# Shaping a helical minibinder against TsaE

A tyrosine stands out from a helix of the target, with a phenylalanine about one turn away and acidic residues around it. Together with nearby loops and a strand, this patch forms the binding site on TsaE, a tRNA threonylcarbamoyladenosine biosynthesis protein from Mycoplasmatota. A 69-residue minibinder meets it with two helices.

Target sequence: MILNKEFKTSSLEELNIVADYVLENLTKSKVILLNGELGAGKTALIKKIAFKLGIKETITSPTFGYMKQYNGLIHMDAYNLSGSIEEFEDYKEDNDILAIEWSNNVDIFYNNYVYIEALIDIYENHIFKVKVVK

Starting binder: SEEEDAAQQAKNEIEKHATQLALYETQQQLKLDPGNAGLLAERKQLKKQLVATMRRQRAIERREAARQQ

This is the structural model for those sequences.
């Protein structure tokens, strides 16, 4: 089953609606794939998701470090990666949500996931196209 | 002990940074020679090393959390 929904946001507070939708529609894998140009809002959305999970640490993209663990959340940034990520996936436990920025850079073989394309329009509104694949 | 865990966590952090740097360097070399089997194998091993270090860090974090209960 595939669900598609688009959100247009103009403030960080409006990201709460997108984060709620993503968390309400997590699939069995608990994998969130995020793609979109630099500055389009991928990390900002992950920050909102982390906040809703009760994570109190400051969330930063682990671009150079590739992966960072929080309680209940693994945040990956595949900007500088290619090929398989199975070694990183082996780290994931059943309670972990795995959020991967720049996931189109790497080989992904999950058959269920939430896929997000983040865009910025000419008025600097952030558009999040959310696809849920169950 | 708390002191032993802190010392080990400092060692884990050093190892993690060294592994991240080595992985970055290997990926730069692969950009110049993408099919190099030796570099591909090295990258795979470095990914495994990074994950192993993170597992050790997580184990210490969980032991610390248990002490607060």
């Amino acid at each position: 089953m595939i669900l598609n929904k688009e959100f247009k946001t103009s403030s960080l507070e409006e990201l709460n609606i997108v984060a709620d939708y993503v968390l309400e529609n997590l699939t069995k894998s608990k994998v969130i794939l995020l793609n979109g140009e630099l500055g389009a809002g991928k990390t900002a959305l992950i920050k909102k998701i982390a906040f809703k999970l009760g994570i109190k640490e400051t969330i930063t993209s682990p671009t150079f470090g590739y992966m960072k663990q929080y309680n209940g959340l693994i945040h990956m940034d595949a900007y500088n990666l290619s090929g398989s990520i199975e070694e990183f996936e082996d780290y994931k436990e059943d309670n972990d949500i795995l959020a991967i920025e720049w996931s189109n850079n790497v080989d992904i073989f999950y058959n269920n996931y939430v896929y997000i394309e983040a865009l910025i329009d000419i008025y600097e509104n952030h558009i999040f196209k959310v696809k849920v694949v169950k | 002990s708390e002191e032993e865990d802190a010392a080990q966590q400092a060692k884990n952090e050093i190892e993690k940074h060294a592994t991240q740097l080595a992985l970055y360097e290997t990926q730069q070399q692969l950009k110049l020679d993408p099919g190099n089997a030796g570099l591909l194998a090295e990258r795979k091993q470095l990914k495994k090393q990074l994950v192993a270090t993170m597992r050790r860090q997580r184990a210490i974090e969980r032991r610390e959390a248990a002490r607060q209960q």

All structures and outcomes here are computed predictions of binding, with nothing measured at the bench. Each round mutates the best design so far, called the parent. Mutations always belong to the binder, whose positions 20 to 27 lie on helix 1 and 43 to 62 on helix 2.

## 1. K44H+R58L

Binder K44 forms salt bridges with target E86 and E87. Binder R58 hydrogen-bonds to target Q69 and Y91, the prominent tyrosine, and pairs with E93 and D96.

The modelled interface deteriorates. H44 still reaches target E87 through a hydrogen bond, while L58 only grazes Q69. Losing salt bridges at both positions is the likely cost, though the two effects cannot be separated.

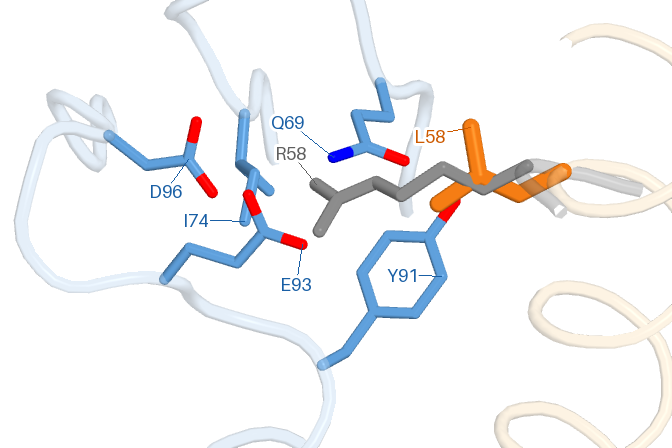
R58L, with the old side chain in gray, the new one in orange, and target Q69, Y91, E93 and D96 in blue. Throughout, dashed lines are the polar contacts of just the one model drawn; the description keeps to bonds found in a majority of the models.

## 2. R58K

The same arginine, with its contacts to target Q69, Y91, E93 and D96, now becomes lysine.

This is predicted to stabilize the complex, and the variant becomes the parent. K58 lies against target Y91, bonds to its backbone and keeps the E93 salt bridge. A slimmer cation apparently suffices, although new hydrogen bonds from helix 1 to target Y66 and S82 may also contribute.

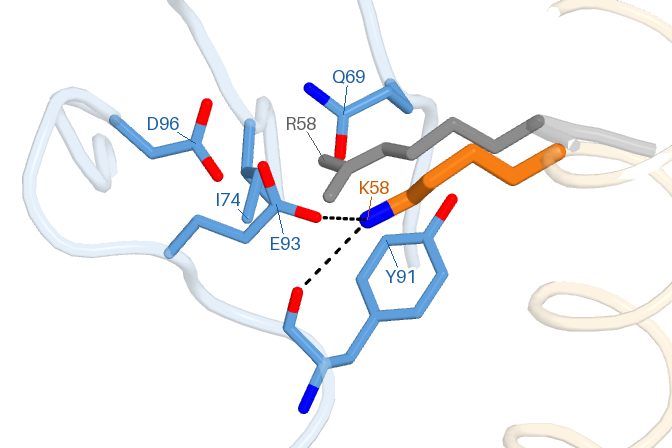
R58K beside target Q69, Y91, E93 and D96.

## 3. L23F

Binder L23 rests against target Y66, and phenylalanine replaces its branched chain with a ring.

The mutation is predicted to be strongly deleterious. The binder can no longer be placed reliably, so there are no new contacts to interpret. One possibility is that the ring is too bulky for the space beside Y66.

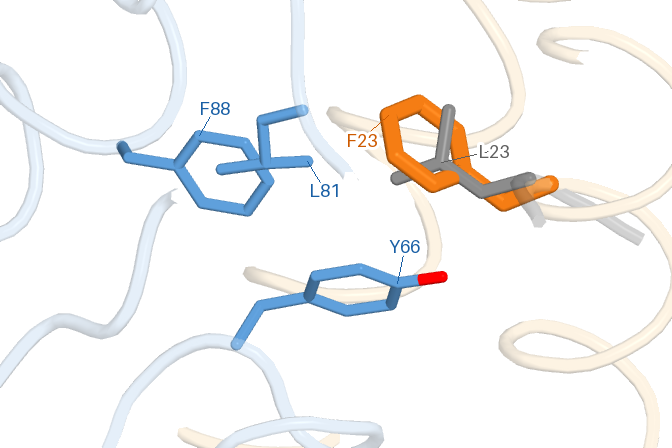
L23F with target Y66, L81 and F88.

## 4. K47E

Binder K47 hydrogen-bonds to the backbone of target S82 and S84 while lying across E87 and F88. Glutamate reverses its charge.

The modelled interface deteriorates sharply. E47 retains the packing but loses both hydrogen bonds. Its carboxylate cannot donate to backbone carbonyls, and it probably repels target E87 as well.

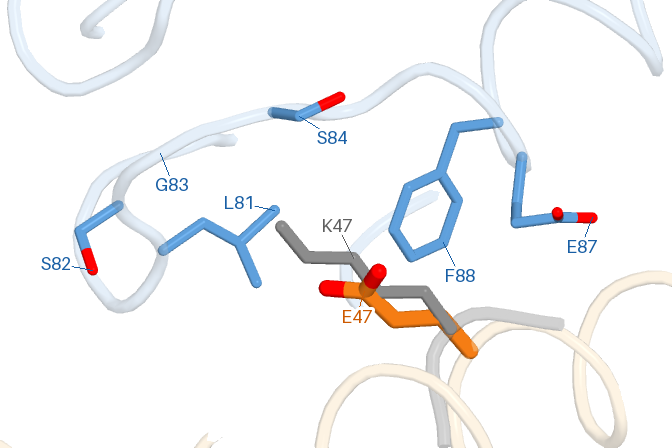
K47E among target S82, S84, E87 and F88.

## 5. Y24W+R43T

Binder Y24 touches target N80 and bonds through its own backbone to Y66. Binder R43 hydrogen-bonds to target S82.

The pair is predicted to destabilize the complex. W24 keeps the old contacts and adds target F64, but T43 makes no lasting contact. Threonine's short reach plausibly outweighs any gain from the larger ring, though tryptophan could carry a cost of its own.

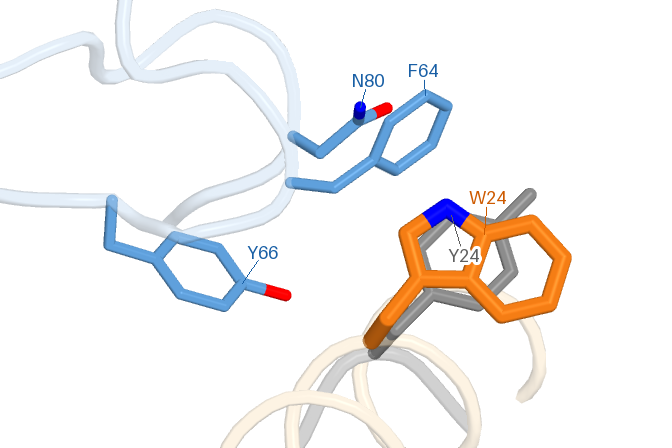
Y24W near target F64, Y66 and N80.

## 6. Q27K+M54Y

Binder Q27 hydrogen-bonds to target N80 and S82 and touches L81. Binder M54 nestles against target M67 and Y91.

A large destabilization is predicted. K27 trades its bonds for one to the backbone of target Y79. Y54 keeps its packing and bonds to the backbone of target G65, while binder Q20 loses its bond there. The new bonds may simply displace better ones.

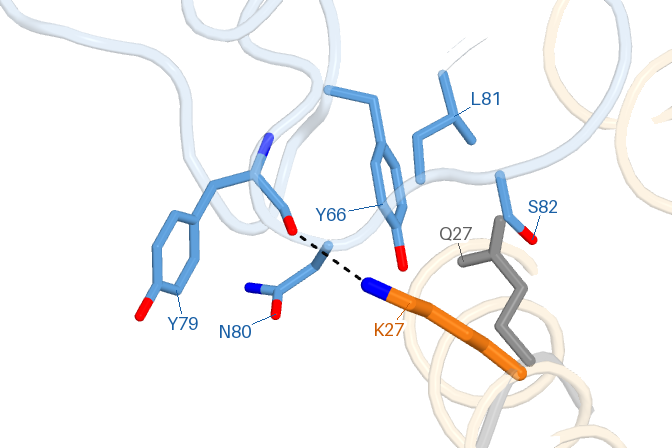
Q27K beside target Y79, N80, L81 and S82.

## 7. K58L

Binder K58, which contacts target Y91 and pairs with E93, changes to an uncharged leucine.

The modelled interface deteriorates greatly. L58 touches target Q69 but gives up both Y91 and E93. Unlike round 1, this isolates the leucine, and it suggests that position 58 needs length and positive charge.

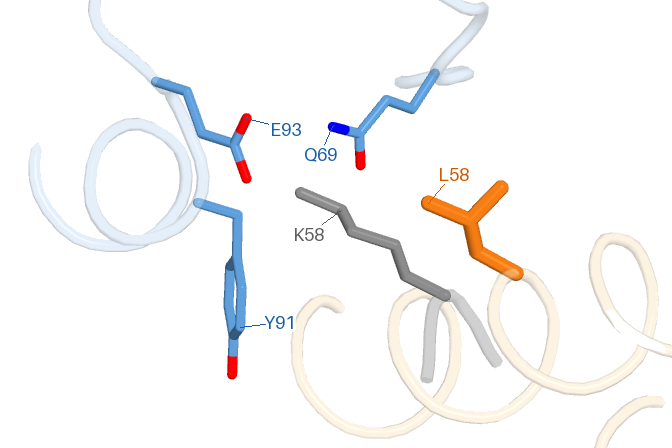
K58L with target Q69, Y91 and E93.

## 8. K47M+K48R

Binder K47 bonds to the backbone of target S82 and S84 and covers E87 and F88. Its neighbour K48 leans on E87.

Together the mutations are predicted to be beneficial, and both are carried forward. M47 contacts target I85 as well as E87 and F88, while R48 stays on E87. Binder R43 takes over the backbone bonds to S82 and S84. The likely gain is extra nonpolar packing with the loop's hydrogen bonds still satisfied, but neither mutation is tested alone.

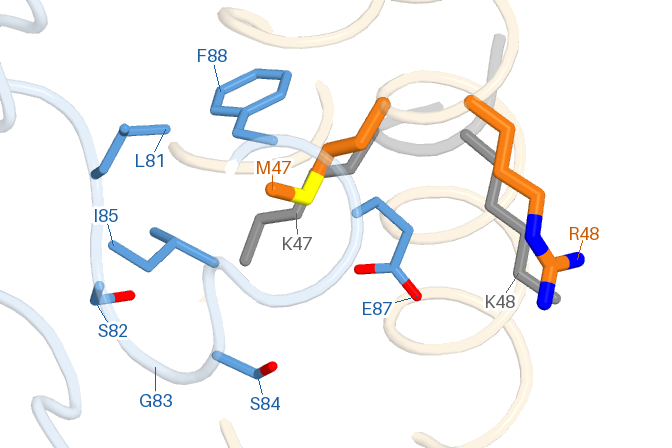
K47M+K48R among target S82, S84, I85, E87 and F88.

## 9. R55L+K58Y

Binder R55 bonds to the backbone of target D90 and lies on Y91. In this parent, K58 touches target Q69 and Y91 and pairs with E93.

The prediction is strongly deleterious. L55 keeps only Y91, and Y58 settles against target Q69 and Y70. Binder M54 also loses Y91. Removing both cations probably loosens the hold on this acidic stretch.

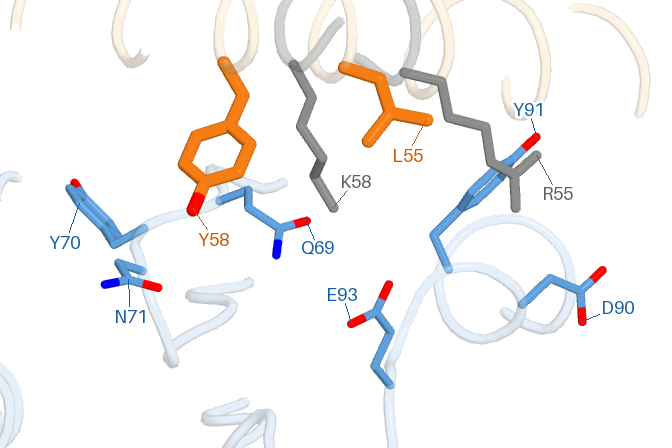
R55L+K58Y near target Q69, Y70, D90, Y91 and E93.

## 10. R43L+M47D

Binder R43 supplies the backbone bonds to target S82 and S84, and M47 covers target I85, E87 and F88.

These mutations are predicted to destabilize the complex severely, and no dependable binding geometry emerges. Chemistry offers a tentative explanation: leucine's side chain cannot hydrogen-bond, and aspartate would put a negative charge beside target E87.

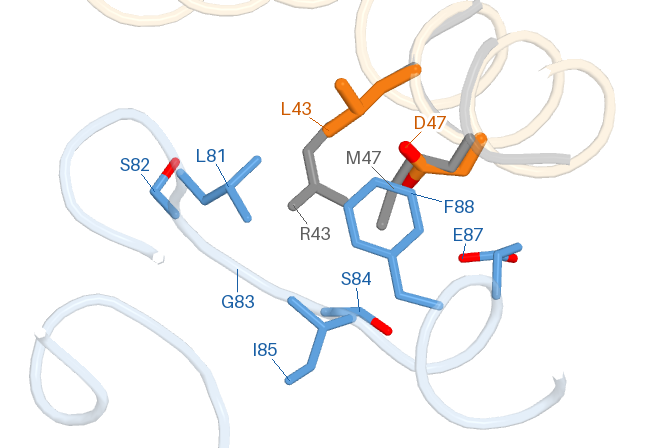
R43L+M47D laid onto the parent's pose, with target S82, S84, I85, E87 and F88.

## 11. M47T+R48Y

Binder M47, spanning target I85, E87 and F88, becomes a short, branched residue. Binder R48, resting on E87, becomes aromatic.

The modelled interface deteriorates markedly. T47 keeps target E87 and F88 but misses I85, and Y48 hardly meets E87. Poorer coverage at either position, or both, is the likely cause.

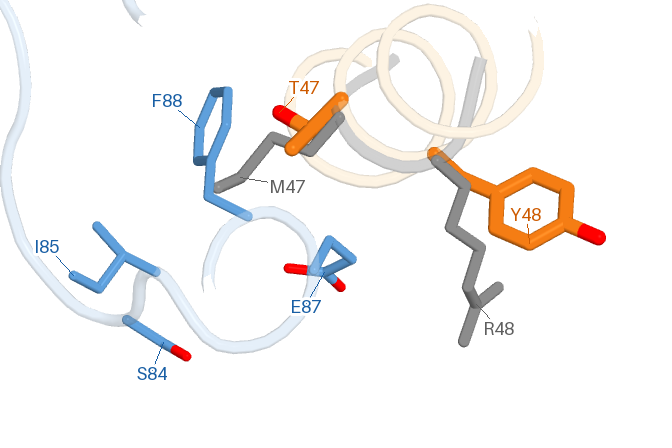
M47T+R48Y beside target S84, I85, E87 and F88.

## 12. M54Q+K58H

Binder M54 touches target M67, K68 and Y91, while binder K58 engages Q69, Y91 and E93.

The combination is predicted to be highly deleterious. Q54 touches target M67 and bonds to its backbone, and H58 lies along target Q69, Y70 and N71. Neither contacts Y91, and the lysine's salt bridge is gone. The replacement contacts apparently cannot cover these losses.

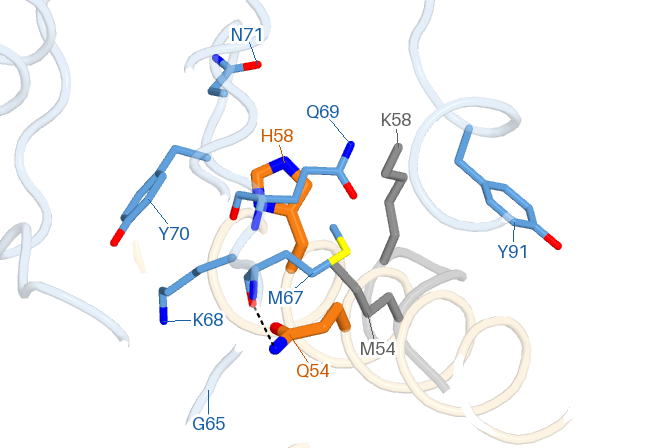
M54Q+K58H with target M67, Q69, Y70, N71 and Y91.

## 13. Q20M+R48L

Binder Q20 hydrogen-bonds to the backbone of target G65 and sits against G65 and Y66. Binder R48 touches target E87.

Here the modelled interface deteriorates. M20 contacts target F64 and G65 without the hydrogen bond, and L48 still touches E87. The missing bond may be responsible, as may the loss of positive charge near E87.

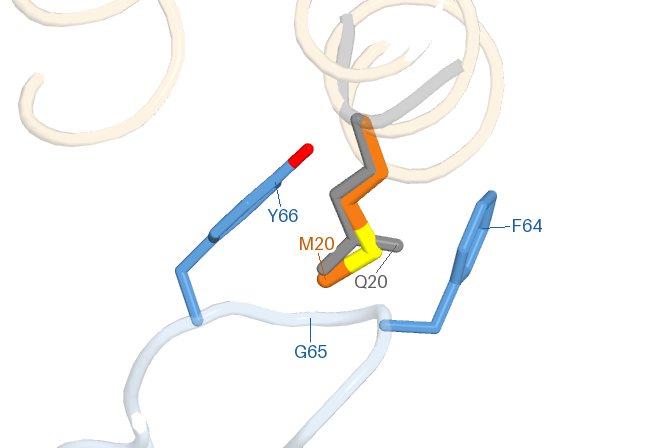
Q20M beside target F64, G65 and Y66.

## 14. Q20E+R43Q

Both binder residues bond to the target's backbone, Q20 at G65 and R43 at S82 and S84.

Replacing them is predicted to destabilize the complex greatly. E20 merely rests on target G65, and Q43 scarcely reaches S82. Binder R48 and R62 gain salt bridges, but these seem a poor exchange for the backbone hydrogen bonds.

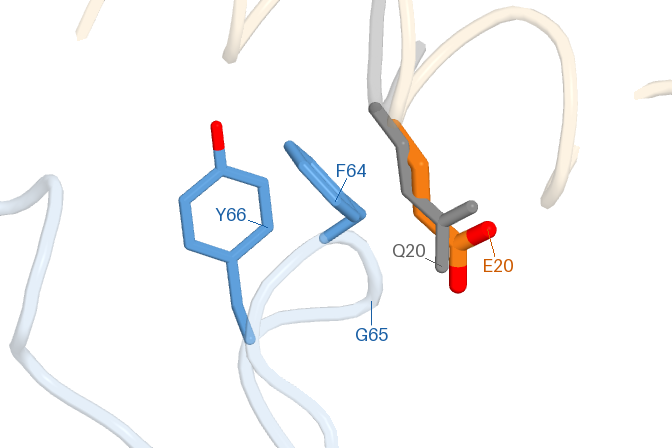
Q20E with target F64, G65 and Y66.

## 15. T53V

Binder T53 has no persistent contact with the target. Valine swaps its hydroxyl for a methyl group.

The mutation is predicted to be about neutral, and the parent is retained. V53 also stays clear of the target, which probably explains the indifference.

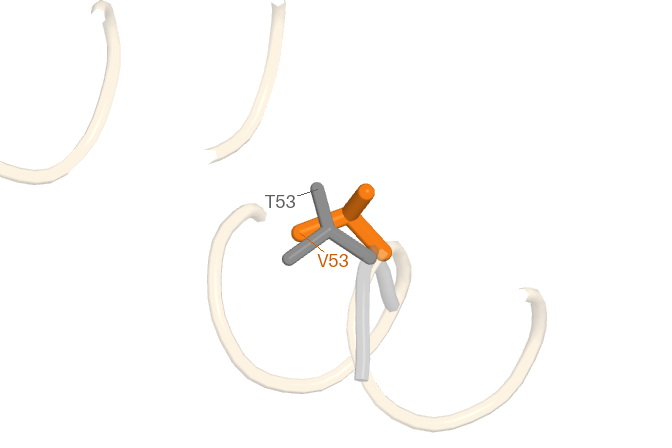
T53V, with no target residue close enough to be drawn.

## 16. L23I+Q27E

Binder L23 sits against target Y66. In this parent, binder Q27 touches target L81 and bonds to the backbone of N80.

The modelled interface improves, and both mutations enter the parent. I23 keeps Y66. E27 keeps L81 and exchanges the N80 bond for bonds to the backbone and side chain of target S82. A carboxylate can accept from both a backbone NH and a hydroxyl, which may explain the gain, though isoleucine's share is unknown. The backbone of binder Q20 also regains a bond to target Y66.

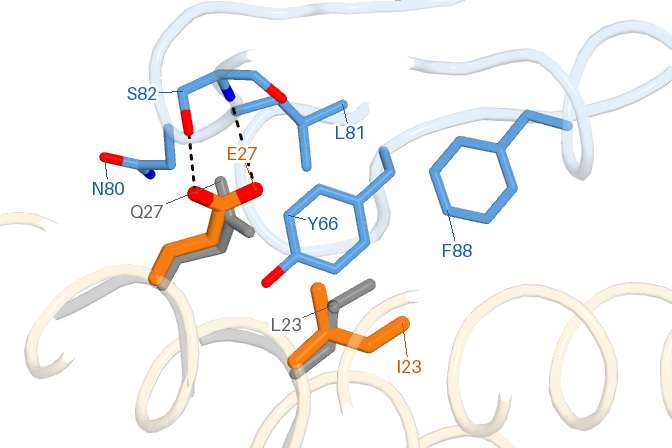
L23I+Q27E among target Y66, N80, L81 and S82.

## 17. Q20L

Binder Q20 lies against target G65 and Y66, bonding to the G65 backbone and, through its own backbone, to Y66.

Leucine is predicted to be deleterious. L20 preserves the packing but loses both hydrogen bonds. As a single mutation, it gives the clearest indication that nonpolar contact alone is insufficient here.

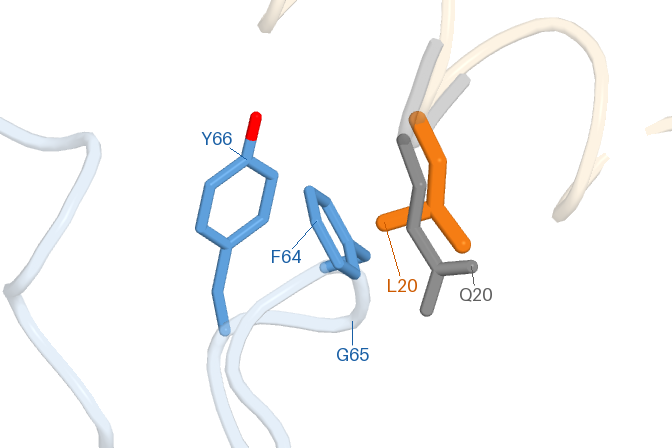
Q20L near target F64, G65 and Y66.

## 18. Q20Y+Y24L

Binder Q20 again starts bonded to target G65 and Y66. Binder Y24 touches target N80, with its backbone bonded to Y66.

The pair is predicted to destabilize the complex. Y20 spreads over target F64, G65 and Y66 without either hydrogen bond, while L24 keeps the contacts of Y24. Every replacement tried at position 20 loses the G65 bond, making that a plausible common cost.

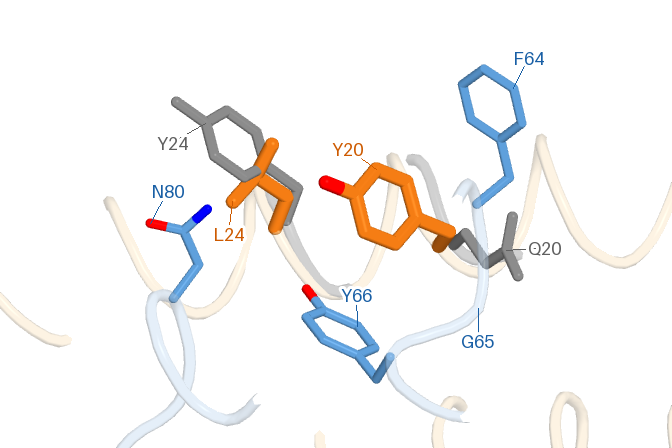
Q20Y+Y24L beside target F64, G65, Y66 and N80.

## The resulting design

The best design is the parent from round 16, carrying L23I+Q27E+K47M+K48R+R58K. Its interface is modelled with confidence, and its predicted binding is far better than that of the starting binder.

Final binder: SEEEDAAQQAKNEIEKHATQLAIYETEQQLKLDPGNAGLLAERKQLMRQLVATMRRQKAIERREAARQQ

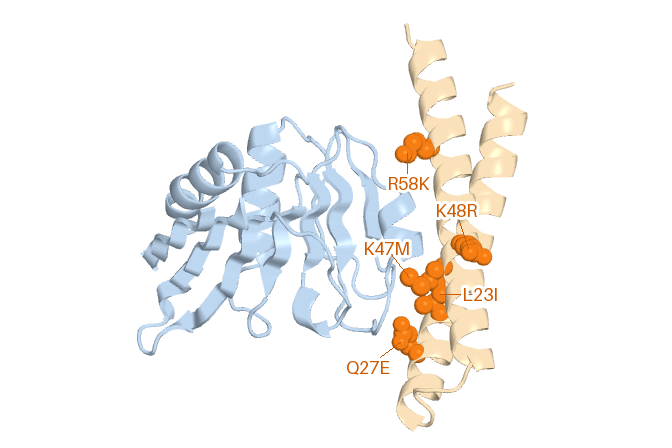
The whole final complex, with the target in pale blue, the binder in pale orange and the side chains that differ from the start as orange spheres.

## What this target wants from a binder

On binder helix 1, the predictions favor hydrogen bonds to the target's loops: glutamine at 20 for the G65 backbone and glutamate at 27 for S82. Between them, leucine or isoleucine at 23 fits against target Y66. The support for E27 comes only in combination with I23.

On helix 2, they favor a nonpolar centre flanked by long cations. Binder M47 (introduced with R48), L50, V51 and M54 cover target I85, F88, Y91 and M67, although positions 50 and 51 remain untested. At one end, binder R43 reaches the backbone of target S82 and S84, and K44 pairs with target E87. At the other, binder R55 bonds to the backbone of target D90, while K58 and R62 pair with target E93. Lysine is preferred to arginine at 58.

Single mutations argue against phenylalanine at 23, glutamate at 47 and leucine at 20 or 58. Paired mutations also caution against shortening 43 or making 54 more polar. Overall, the predictions favor added packing where the hydrogen bonds to the target's loops and the contacts around Y91 and E93 are preserved.